# Fitting a nanobody to an acidic surface of a DUF2442 protein

The site on this DUF2442 domain-containing protein from Thermoleophilia mixes carboxylates and amides with a tyrosine, a leucine and prolines, spread mostly over loops and helices. A binder has to cover the nonpolar parts while leaving the neighbouring polar groups either water or a partner. All structures and binding outcomes here are computed, not measured.

Target sequence: MLRVTEVETLDGHRLRVGFNDGVVRDVDCSFLLHGTLGEPLRDPDYFKQARVDEEARTVVWPNGLDPAPELLHGDNEPATPKRSRSTAIQA

Starting nanobody (VHH): QVQLQESGGGLVQPGGSLRLSCAASGSTSGILSTGWYRQDPGKGRELVALIISSGLTIYAGSVKGRFTISRDNAKNTVYLEMSSLKPEDTAVYYCNAIVARSRRIKLGFWGQGTQVTVSS

A model of the two together, with the target as the first chain:
Amino acid sequence: MLRVTEVETLDGHRLRVGFNDGVVRDVDCSFLLHGTLGEPLRDPDYFKQARVDEEARTVVWPNGLDPAPELLHGDNEPATPKRSRSTAIQA
Amino acid sequence: QVQLQESGGGLVQPGGSLRLSCAASGSTSGILSTGWYRQDPGKGRELVALIISSGLTIYAGSVKGRFTISRDNAKNTVYLEMSSLKPEDTAVYYCNAIVARSRRIKLGFWGQGTQVTVSS
């Protein structure tokens, strides 16, 4: 089961997110900035209050917004958490 | 179940002031945030101001410096003090509360809306 283990806020509505599969990804959260739960994220002081919820194992904001780990991991589909398999091919 | 009752809307001249109230009743424990949203015809609701349980307040850029959100916990009521009102502030204003029922269950509740009209 994919889970978020770490989060750090970055500039420009971005997060650095660590996952239980060892992936670390810088996520552009622009896709979250709409709707009742997402519009507050436009405020940088609020955005930086992202934290990992130990029970939900994902990023949560104080108003309860908790995007699925899969959305943070990559583009609406589970990212394959691969070491670059092409490292053996390149060169 | 949470019920939200807005009041305080009305007609006001440009430059005027209004105070909106959102009184919460019912199962009000666990409120994470209470806020005001407004809606123009044909558009979605947009955030105006939010107060979260910690007391942090968030404002839309278009209202910063003119609107103030506050909370009276004894009355379970959130207020929006609107000053320096402009015609573009004309909208139906809705109160929203997000309530945690458990660590994983969050429910959103809406009031029925109150009309604010800014016109000479």
């Amino acid at each position: 089961m994919l889970r978020v283990t770490e989060v750090e806020t970055l500039d420009g509505h971005r997060l650095r997110v660590g996952f239980n599969d060892g992936v670390v990804r810088d996520v552009d959260c622009s896709f979250l900035l709409h709707g009742t739960l997402g519009e507050p994220l436009r405020d940088p002081d609020y955005f930086k209050q992202a934290r990992v919820d130990e029970e939900a194992r994902t990023v949560v904001w104080p108003n309860g917004l908790d995007p699925a780990p899969e959305l943070l991991h990559g583009d609406n589909e589970p990212a394959t958490p691969k070491r670059s398999r092409s490292t053996a091919i390149q060169a | 179940q949470v019920q939200l009752q807005e009041s305080g809307g009305g007609l006001v001249q440009p430059g005027g002031s209004l105070r909106l109230s959102c009184a919460a009743s019912g199962s009000t424990s666990g409120i994470l945030s209470t806020g005001w949203y407004r809606q123009d015809p044909g558009k979605g609701r947009e955030l105006v101001a939010l107060i979260i349980s910690s007391g942090l307040t968030i404002y839309a850029g278009s209202v910063k410096g003119r609107f103030t959100i506050s909370r009276d916990n004894a009355k379970n009521t959130v207020y929006l003090e609107m000053s320096s009102l402009k015609p573009e502030d004309t909208a139906v204003y809705y109160c929203n509360a997000i309530v945690a029922r458990s660590r994983r269950i969050k429910l959103g509740f809406w009031g029925q809306g109150t009309q604010v009209t800014v016109s000479s």

Numbering is sequential along each chain, without an antibody scheme. At the start, the binder's CDR2 lies over target Pro40, Asp43, Tyr46 and Pro62, and CDR1 meets target Asn63. CDR3 reaches target Leu37, Glu55, Gly64 and Asp66, while the framework contacts target Thr36, Glu39 and Pro40. Each variant edits the best binder so far, called the reference, and is compared with it.

## I52F and N96Y

I52F with N96Y: probably a worse binder, by prediction. In the reference, binder Ile52 rests against target Tyr46 and Pro62, and binder Asn96 grazes target Thr36. The variant has no reliable pose. Crowding by the new rings is plausible, but neither edit can be singled out.

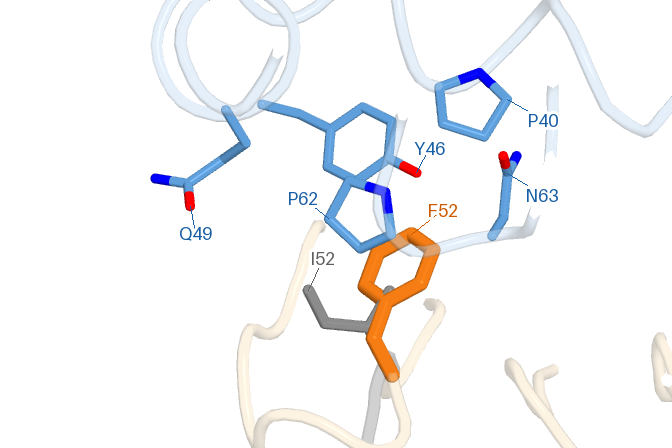
I52F, with the old side chain gray, the new one orange, and target residues including Tyr46 and Pro62 blue. In every panel, a dashed line is a polar contact in that particular model; only those that persist from model to model count as bonds in the text.

## L32F, S33K and K106A

Predicted affinity for the L32F, S33K, K106A variant goes down. Binder Leu32 and, more lightly, Ser33 touch target Asn63, while binder Lys106 lies against target Gly64 and forms a salt bridge with target Asp66. Alanine cannot make that bridge, a possible cost, although the variant's placement is too uncertain to say more.

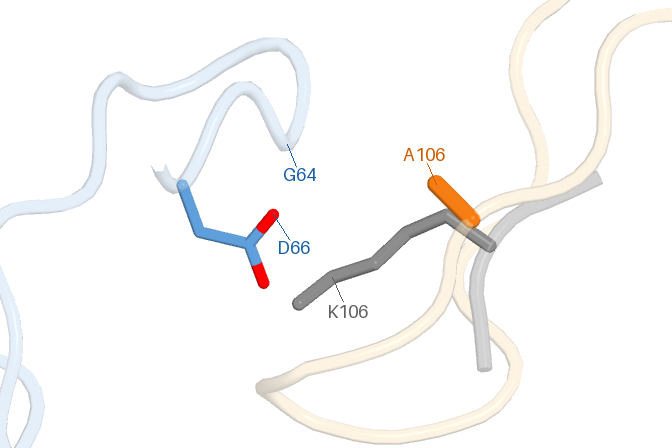
K106A beside target Gly64 and Asp66, with the variant laid onto the reference pose.

## I52V, R103I and G108D

With I52V, R103I and G108D in place, the reference is predicted to be outperformed. Binder Val52 keeps target Pro62 but lets go of Tyr46. Binder Ile103 gives up arginine's salt bridge to target Glu55 and packs against both Glu55 and Ala56. Binder position 108 has no steady contact before or after. An exposed ion pair may be worth little against its desolvation cost, but the credit cannot be divided. All three edits carry forward.

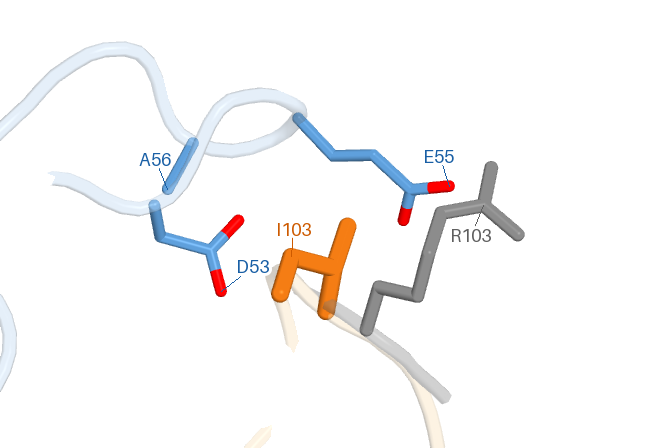
R103I with target Asp53, Glu55 and Ala56.

## S33R, L56V and R104Q

S33R, L56V and R104Q together: a far worse predicted binder. In the new reference, binder Ser33 sits against target Asn63, binder Leu56 meets target Gln49, and binder Arg104 skims target Ala56 and Asp66. No dependable pose emerges, so a poor fit for the long Arg33 is only a guess.

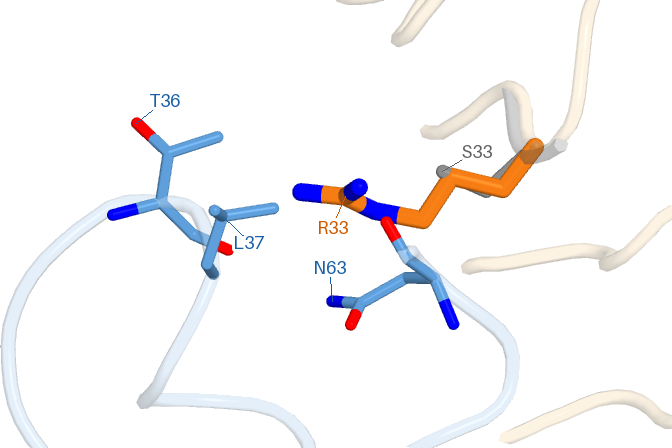
S33R superposed on the reference pose near target Thr36, Leu37 and Asn63.

## L56F

Predicted affinity for the L56F variant goes up. In the binder's CDR2, leucine's contact with target Gln49 gives way to phenylalanine packing against target Asp45 and Tyr46. The gain belongs to this single edit, and I infer that the broad ring covers the tyrosine's surroundings better. Phe56 joins the reference.

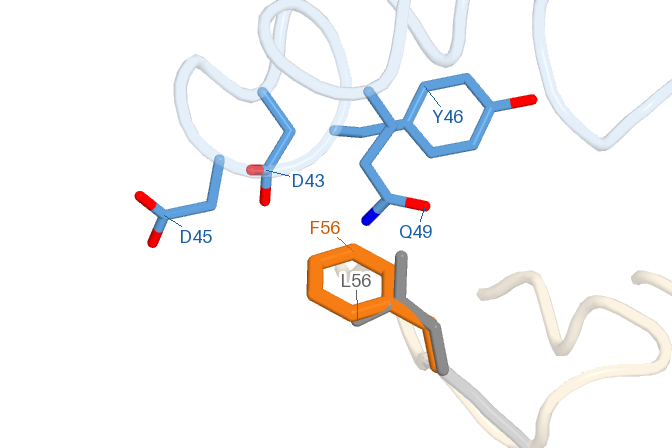
L56F among target Asp43, Asp45, Tyr46 and Gln49.

## S33T, I98M and I103R

If S33T, I98M and I103R are made, the reference is expected to remain the better binder. Binder Thr33 still meets target Asn63, and binder Met98 still meets target Leu37. Binder Arg103 recovers the salt bridge to target Glu55, while binder Val52 loses target Pro62. Restoring the ion pair is apparently not enough to offset the other changes.

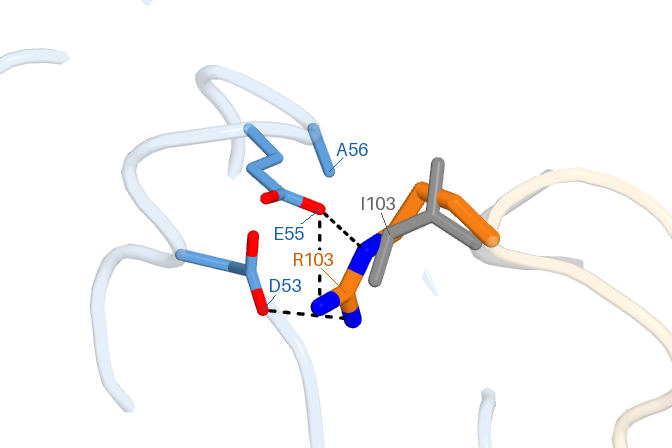
I103R alongside target Asp53, Glu55 and Ala56.

## V52F, F56Y and N96T

V52F, F56Y and N96T: much weaker binding, as modelled. The edits alter binder Val52 on target Pro62, binder Phe56 on target Asp45 and Tyr46, and binder Asn96 at the fringe of target Thr36. The variant cannot be placed with confidence. Phe52 again appears in a losing combination, which suggests limited room there without proving it.

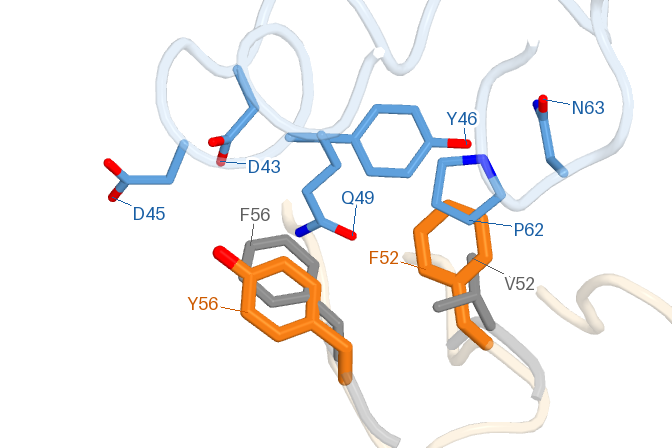
F56Y and V52F overlaid on the reference pose, with target Asp45, Tyr46 and Pro62.

## I58Y

Predicted affinity for the I58Y variant falls sharply. Binder Ile58, in CDR2, contacts target Pro40, Asp43 and Tyr46. Tyrosine hydrogen-bonds to target Asp43 and lies against Asp45 and Tyr46, but leaves Pro40. Binder Leu47 also loses its backbone hydrogen bond and packing with target Glu39. The larger ring seems to gain its hydrogen bond at the expense of the surrounding fit.

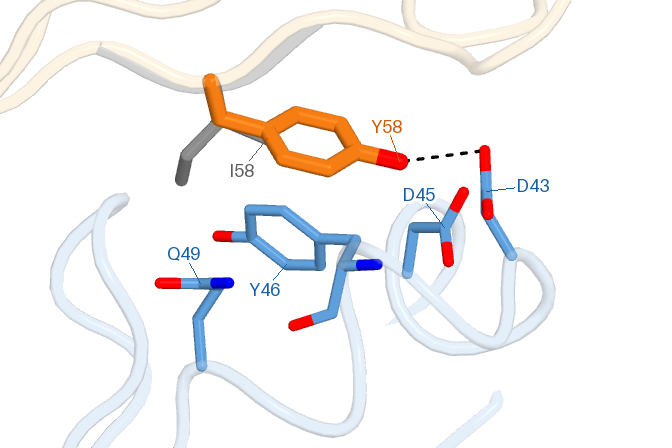
I58Y near target Asp43, Asp45 and Tyr46, with the old binder laid onto the new pose.

## I58R

If I58R goes in, the reference stays the better predicted binder by a wide margin. Isoleucine's packing against target Pro40, Asp43 and Tyr46 gives way to no well-defined arrangement. Arginine could in principle pair with that aspartate, so shape and nonpolar surface probably matter more here than complementary charge.

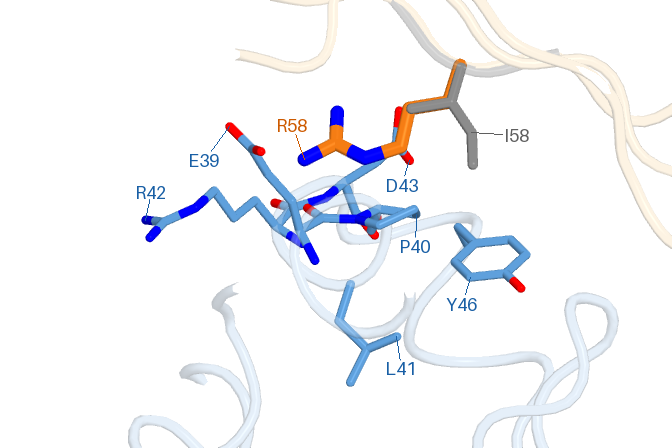
I58R placed on the reference pose among target Pro40, Arg42, Asp43 and Tyr46.

## F56A and I58P

F56A with I58P: computed to be a far poorer binder. Binder Ala56 only brushes target Tyr46 and Gln49, where the ring covered target Asp45 and Tyr46. Binder Pro58 keeps isoleucine's partners, but proline restricts the backbone and removes an amide hydrogen. Either change could account for the loss.

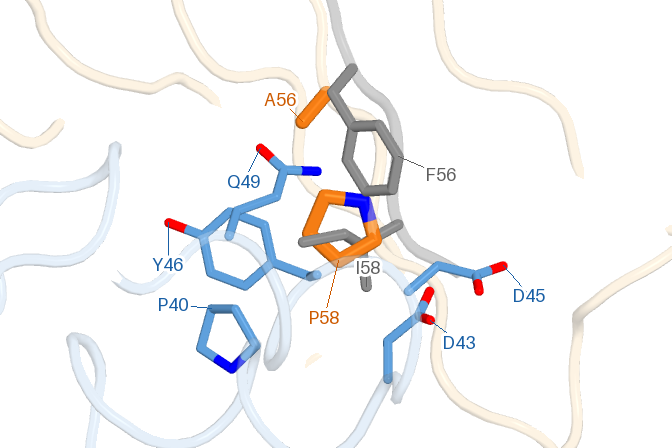
I58P and F56A with target Pro40, Asp43, Asp45 and Tyr46.

## I58E

Predicted affinity for the I58E variant drops steeply, and no trustworthy pose is found. The edit would put a carboxylate beside target Asp43, where isoleucine also covers target Pro40 and Tyr46. Repulsion may contribute, but since arginine fares badly too, loss of a fitted hydrocarbon side chain is the simpler inference.

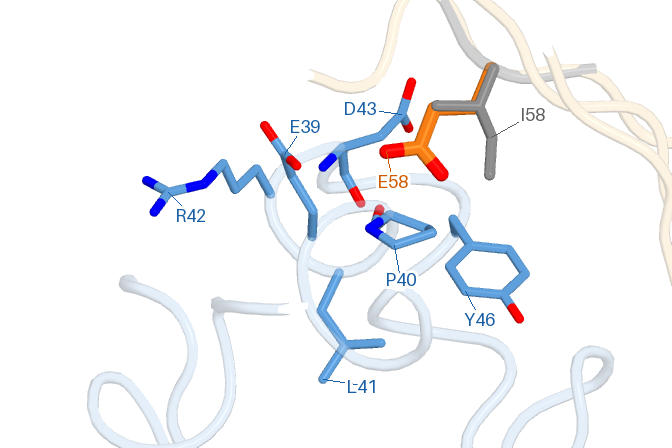
I58E on the reference pose, near target Glu39, Pro40, Asp43 and Tyr46.

## I58Y, I98T and R104T

Should I58Y, I98T and R104T be made, the reference is expected to bind far better. Besides replacing binder Ile58, these edits shorten binder Ile98, which lies on target Leu37, and remove binder Arg104, which grazes target Glu55. The new contacts are unresolved. I58Y alone already carries a large predicted penalty, so little can be learned about its companions.

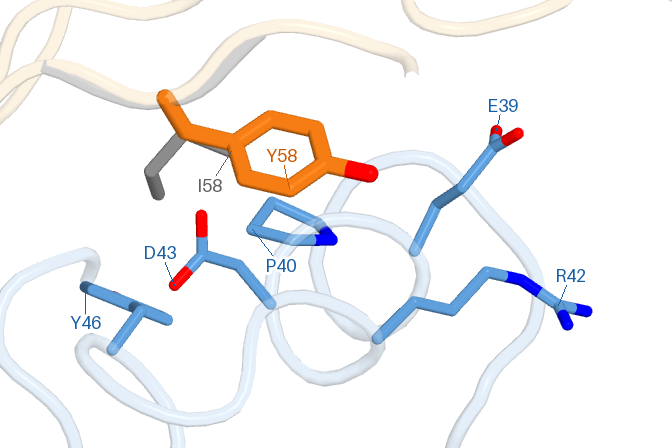
I58Y superposed on the reference pose beside target Pro40, Asp43 and Tyr46.

## S33R, V52G and N96S

S33R, V52G and N96S: a much worse binder in the prediction. In the reference, binder Ser33 contacts target Asn63, binder Val52 covers target Pro62, and binder Asn96 scarcely reaches target Thr36. Glycine has no side chain to offer the proline, and arginine may crowd its neighbours, but without a settled pose both ideas remain conjecture.

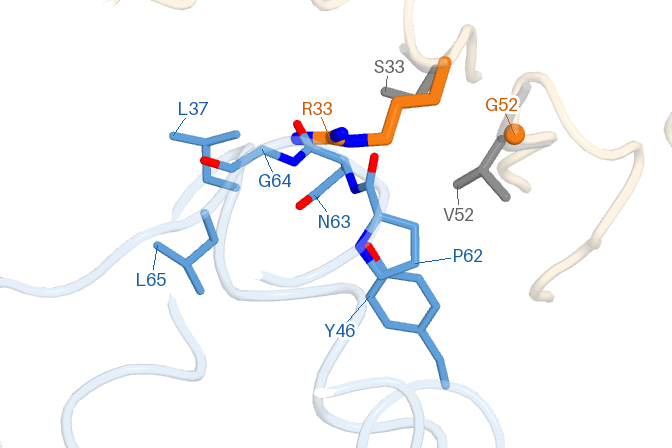
S33R and V52G laid onto the reference pose near target Tyr46, Pro62 and Asn63.

## L32R and S54N

Predicted affinity for the L32R, S54N variant rises. Binder Arg32 lies against target Asn63, as leucine did. Where binder Ser54 had no steady partner, Asn54 hydrogen-bonds to target Gln49 and touches target Pro62.

The wider interface shifts too. Binder Val52 gains target Tyr46, and binder Arg104 gains a hydrogen bond to the backbone of target Ala56 and a salt bridge to target Asp66. In exchange, binder Tyr37 loses its hydrogen bond to the backbone of target Thr36, and binder Leu47 loses its backbone hydrogen bond to target Glu39 and its contact with target Pro40. The longer reach of Asn54 is an attractive explanation, though no variant isolates it. Both edits carry forward.

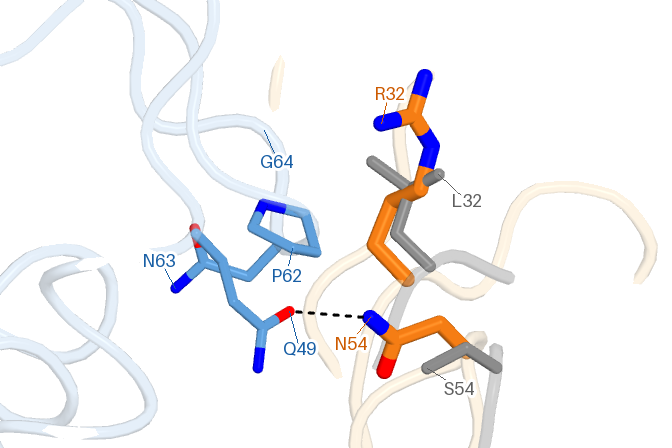
L32R and S54N with target Gln49, Pro62, Asn63 and Gly64.

## S33A, I58V and D108V

If S33A, I58V and D108V go ahead, the reference is predicted to stay far in front. Binder Val58 retains target Asp43 and Tyr46 but loses Pro40. Binder Asp108, which by now hydrogen-bonds to target Thr36, becomes a valine that only packs there. Binder Ala33 sits more firmly on target Asn63 than serine did.

Elsewhere, binder Phe56 gains target Gln49 and binder Ile98 gains target Asn63, while binder Asn54 loses target Pro62 and binder Trp110 loses target Thr36. The new packing apparently cannot repay these scattered losses.

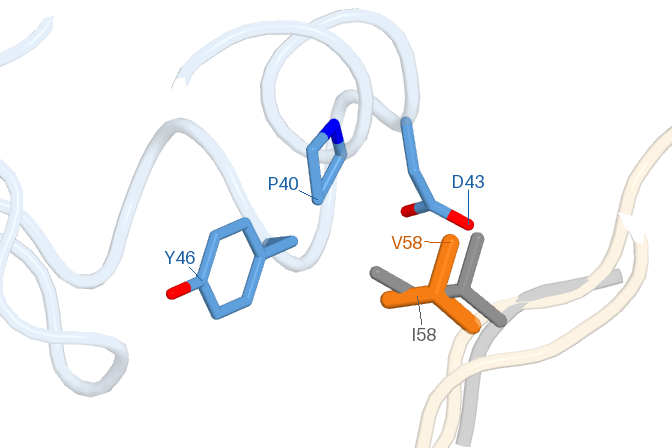
I58V with target Pro40, Asp43 and Tyr46.

## S33N

S33N alone: probably a worse binder, as computed. Serine and asparagine both make only glancing contact with target Asn63, so the local contacts do not explain the result. Binder Asn54 does lose target Pro62, suggesting an indirect effect of CDR1 on CDR2.

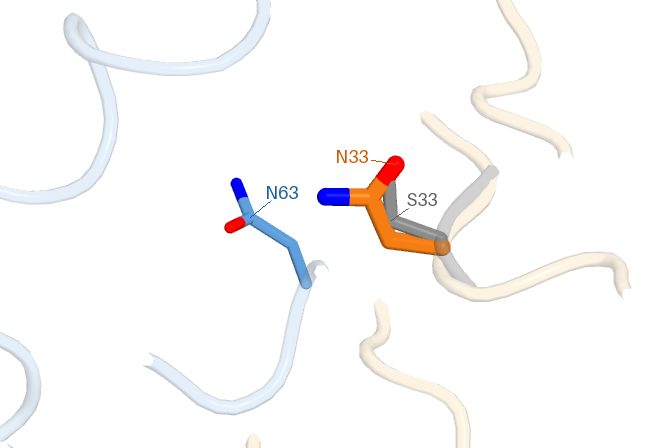
S33N next to target Asn63.

## S33D, F56I and D108S

Predicted affinity for the S33D, F56I, D108S variant goes down a long way. The edits put a charge near target Asn63, take the binder's ring away from target Asp45 and Tyr46, and shorten the side chain that hydrogen-bonds to target Thr36. Any of these could hurt, and there is no reliable pose to distinguish them.

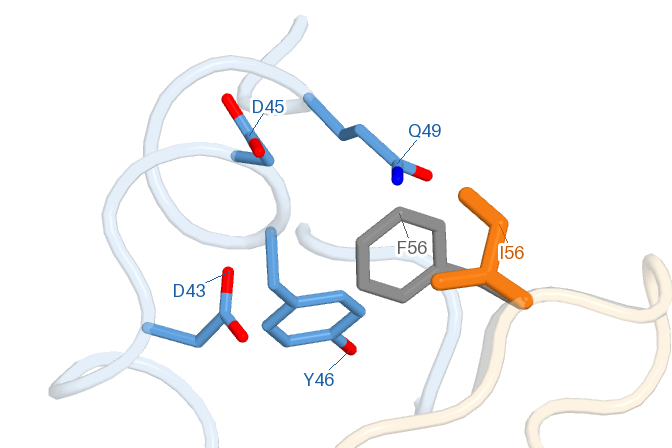
F56I overlaid on the reference pose with target Asp43, Asp45, Tyr46 and Gln49.

## R104Q and D108T

With R104Q and D108T made, the reference is still expected to bind better. Binder Gln104 has no steady contact, giving up arginine's hydrogen bond and packing at target Ala56 and its salt bridge to target Asp66. Binder Thr108 loses the hydrogen bond to target Thr36 and merely brushes target Thr36, Gln90 and Ala91. Both losses in CDR3 plausibly contribute.

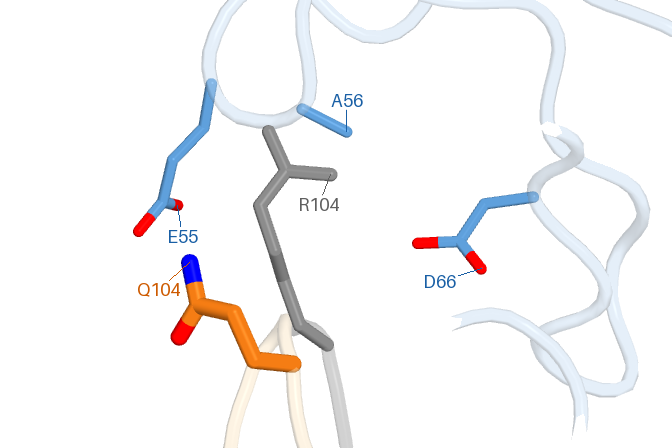
R104Q with target Glu55, Ala56 and Asp66.

## The design carrying L32R, I52V, S54N, L56F, R103I and G108D

The best design overall is predicted to bind far better than the start, and its modelled interface is confident.

Final sequence: QVQLQESGGGLVQPGGSLRLSCAASGSTSGIRSTGWYRQDPGKGRELVALIVSNGFTIYAGSVKGRFTISRDNAKNTVYLEMSSLKPEDTAVYYCNAIVARSIRIKLDFWGQGTQVTVSS

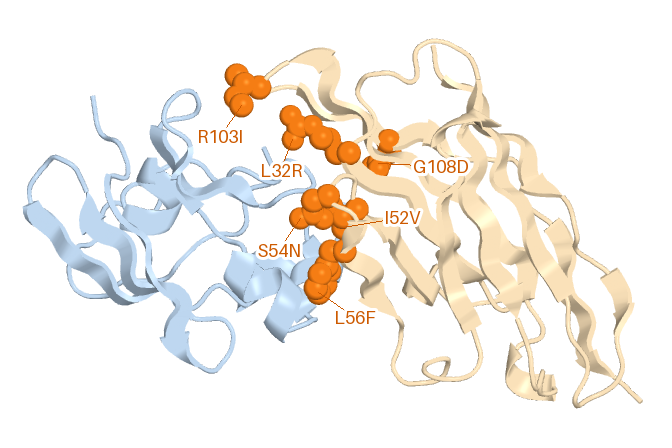
The final complex, with the target pale blue, the binder pale orange and side chains that differ from the start as orange spheres.

The predictions favor a closely fitted, largely nonpolar CDR2 around target Pro40, Tyr46 and Pro62. Single edits give the firmest evidence, supporting phenylalanine at binder position 56 and isoleucine at 58. Combined edits support a small aliphatic residue at binder position 52 and an asparagine at 54 that reaches target Gln49.

Around that core, the favored design pairs binder Arg104 and Lys106 with target Asp66, and sets binder Ile98 on target Leu37, binder Ile103 on target Glu55 and Ala56, and binder Arg32 on target Asn63. Binder Tyr37, Asp108 and Trp110 gather around target Thr36. None of these contributions is tested alone.

The predictions argue most clearly against tyrosine or either charge at binder position 58, despite the polar partners nearby. They also favor keeping binder Ser33 and, more tentatively, avoiding phenylalanine or glycine at 52 and preserving the basic side chains that meet target Asp66.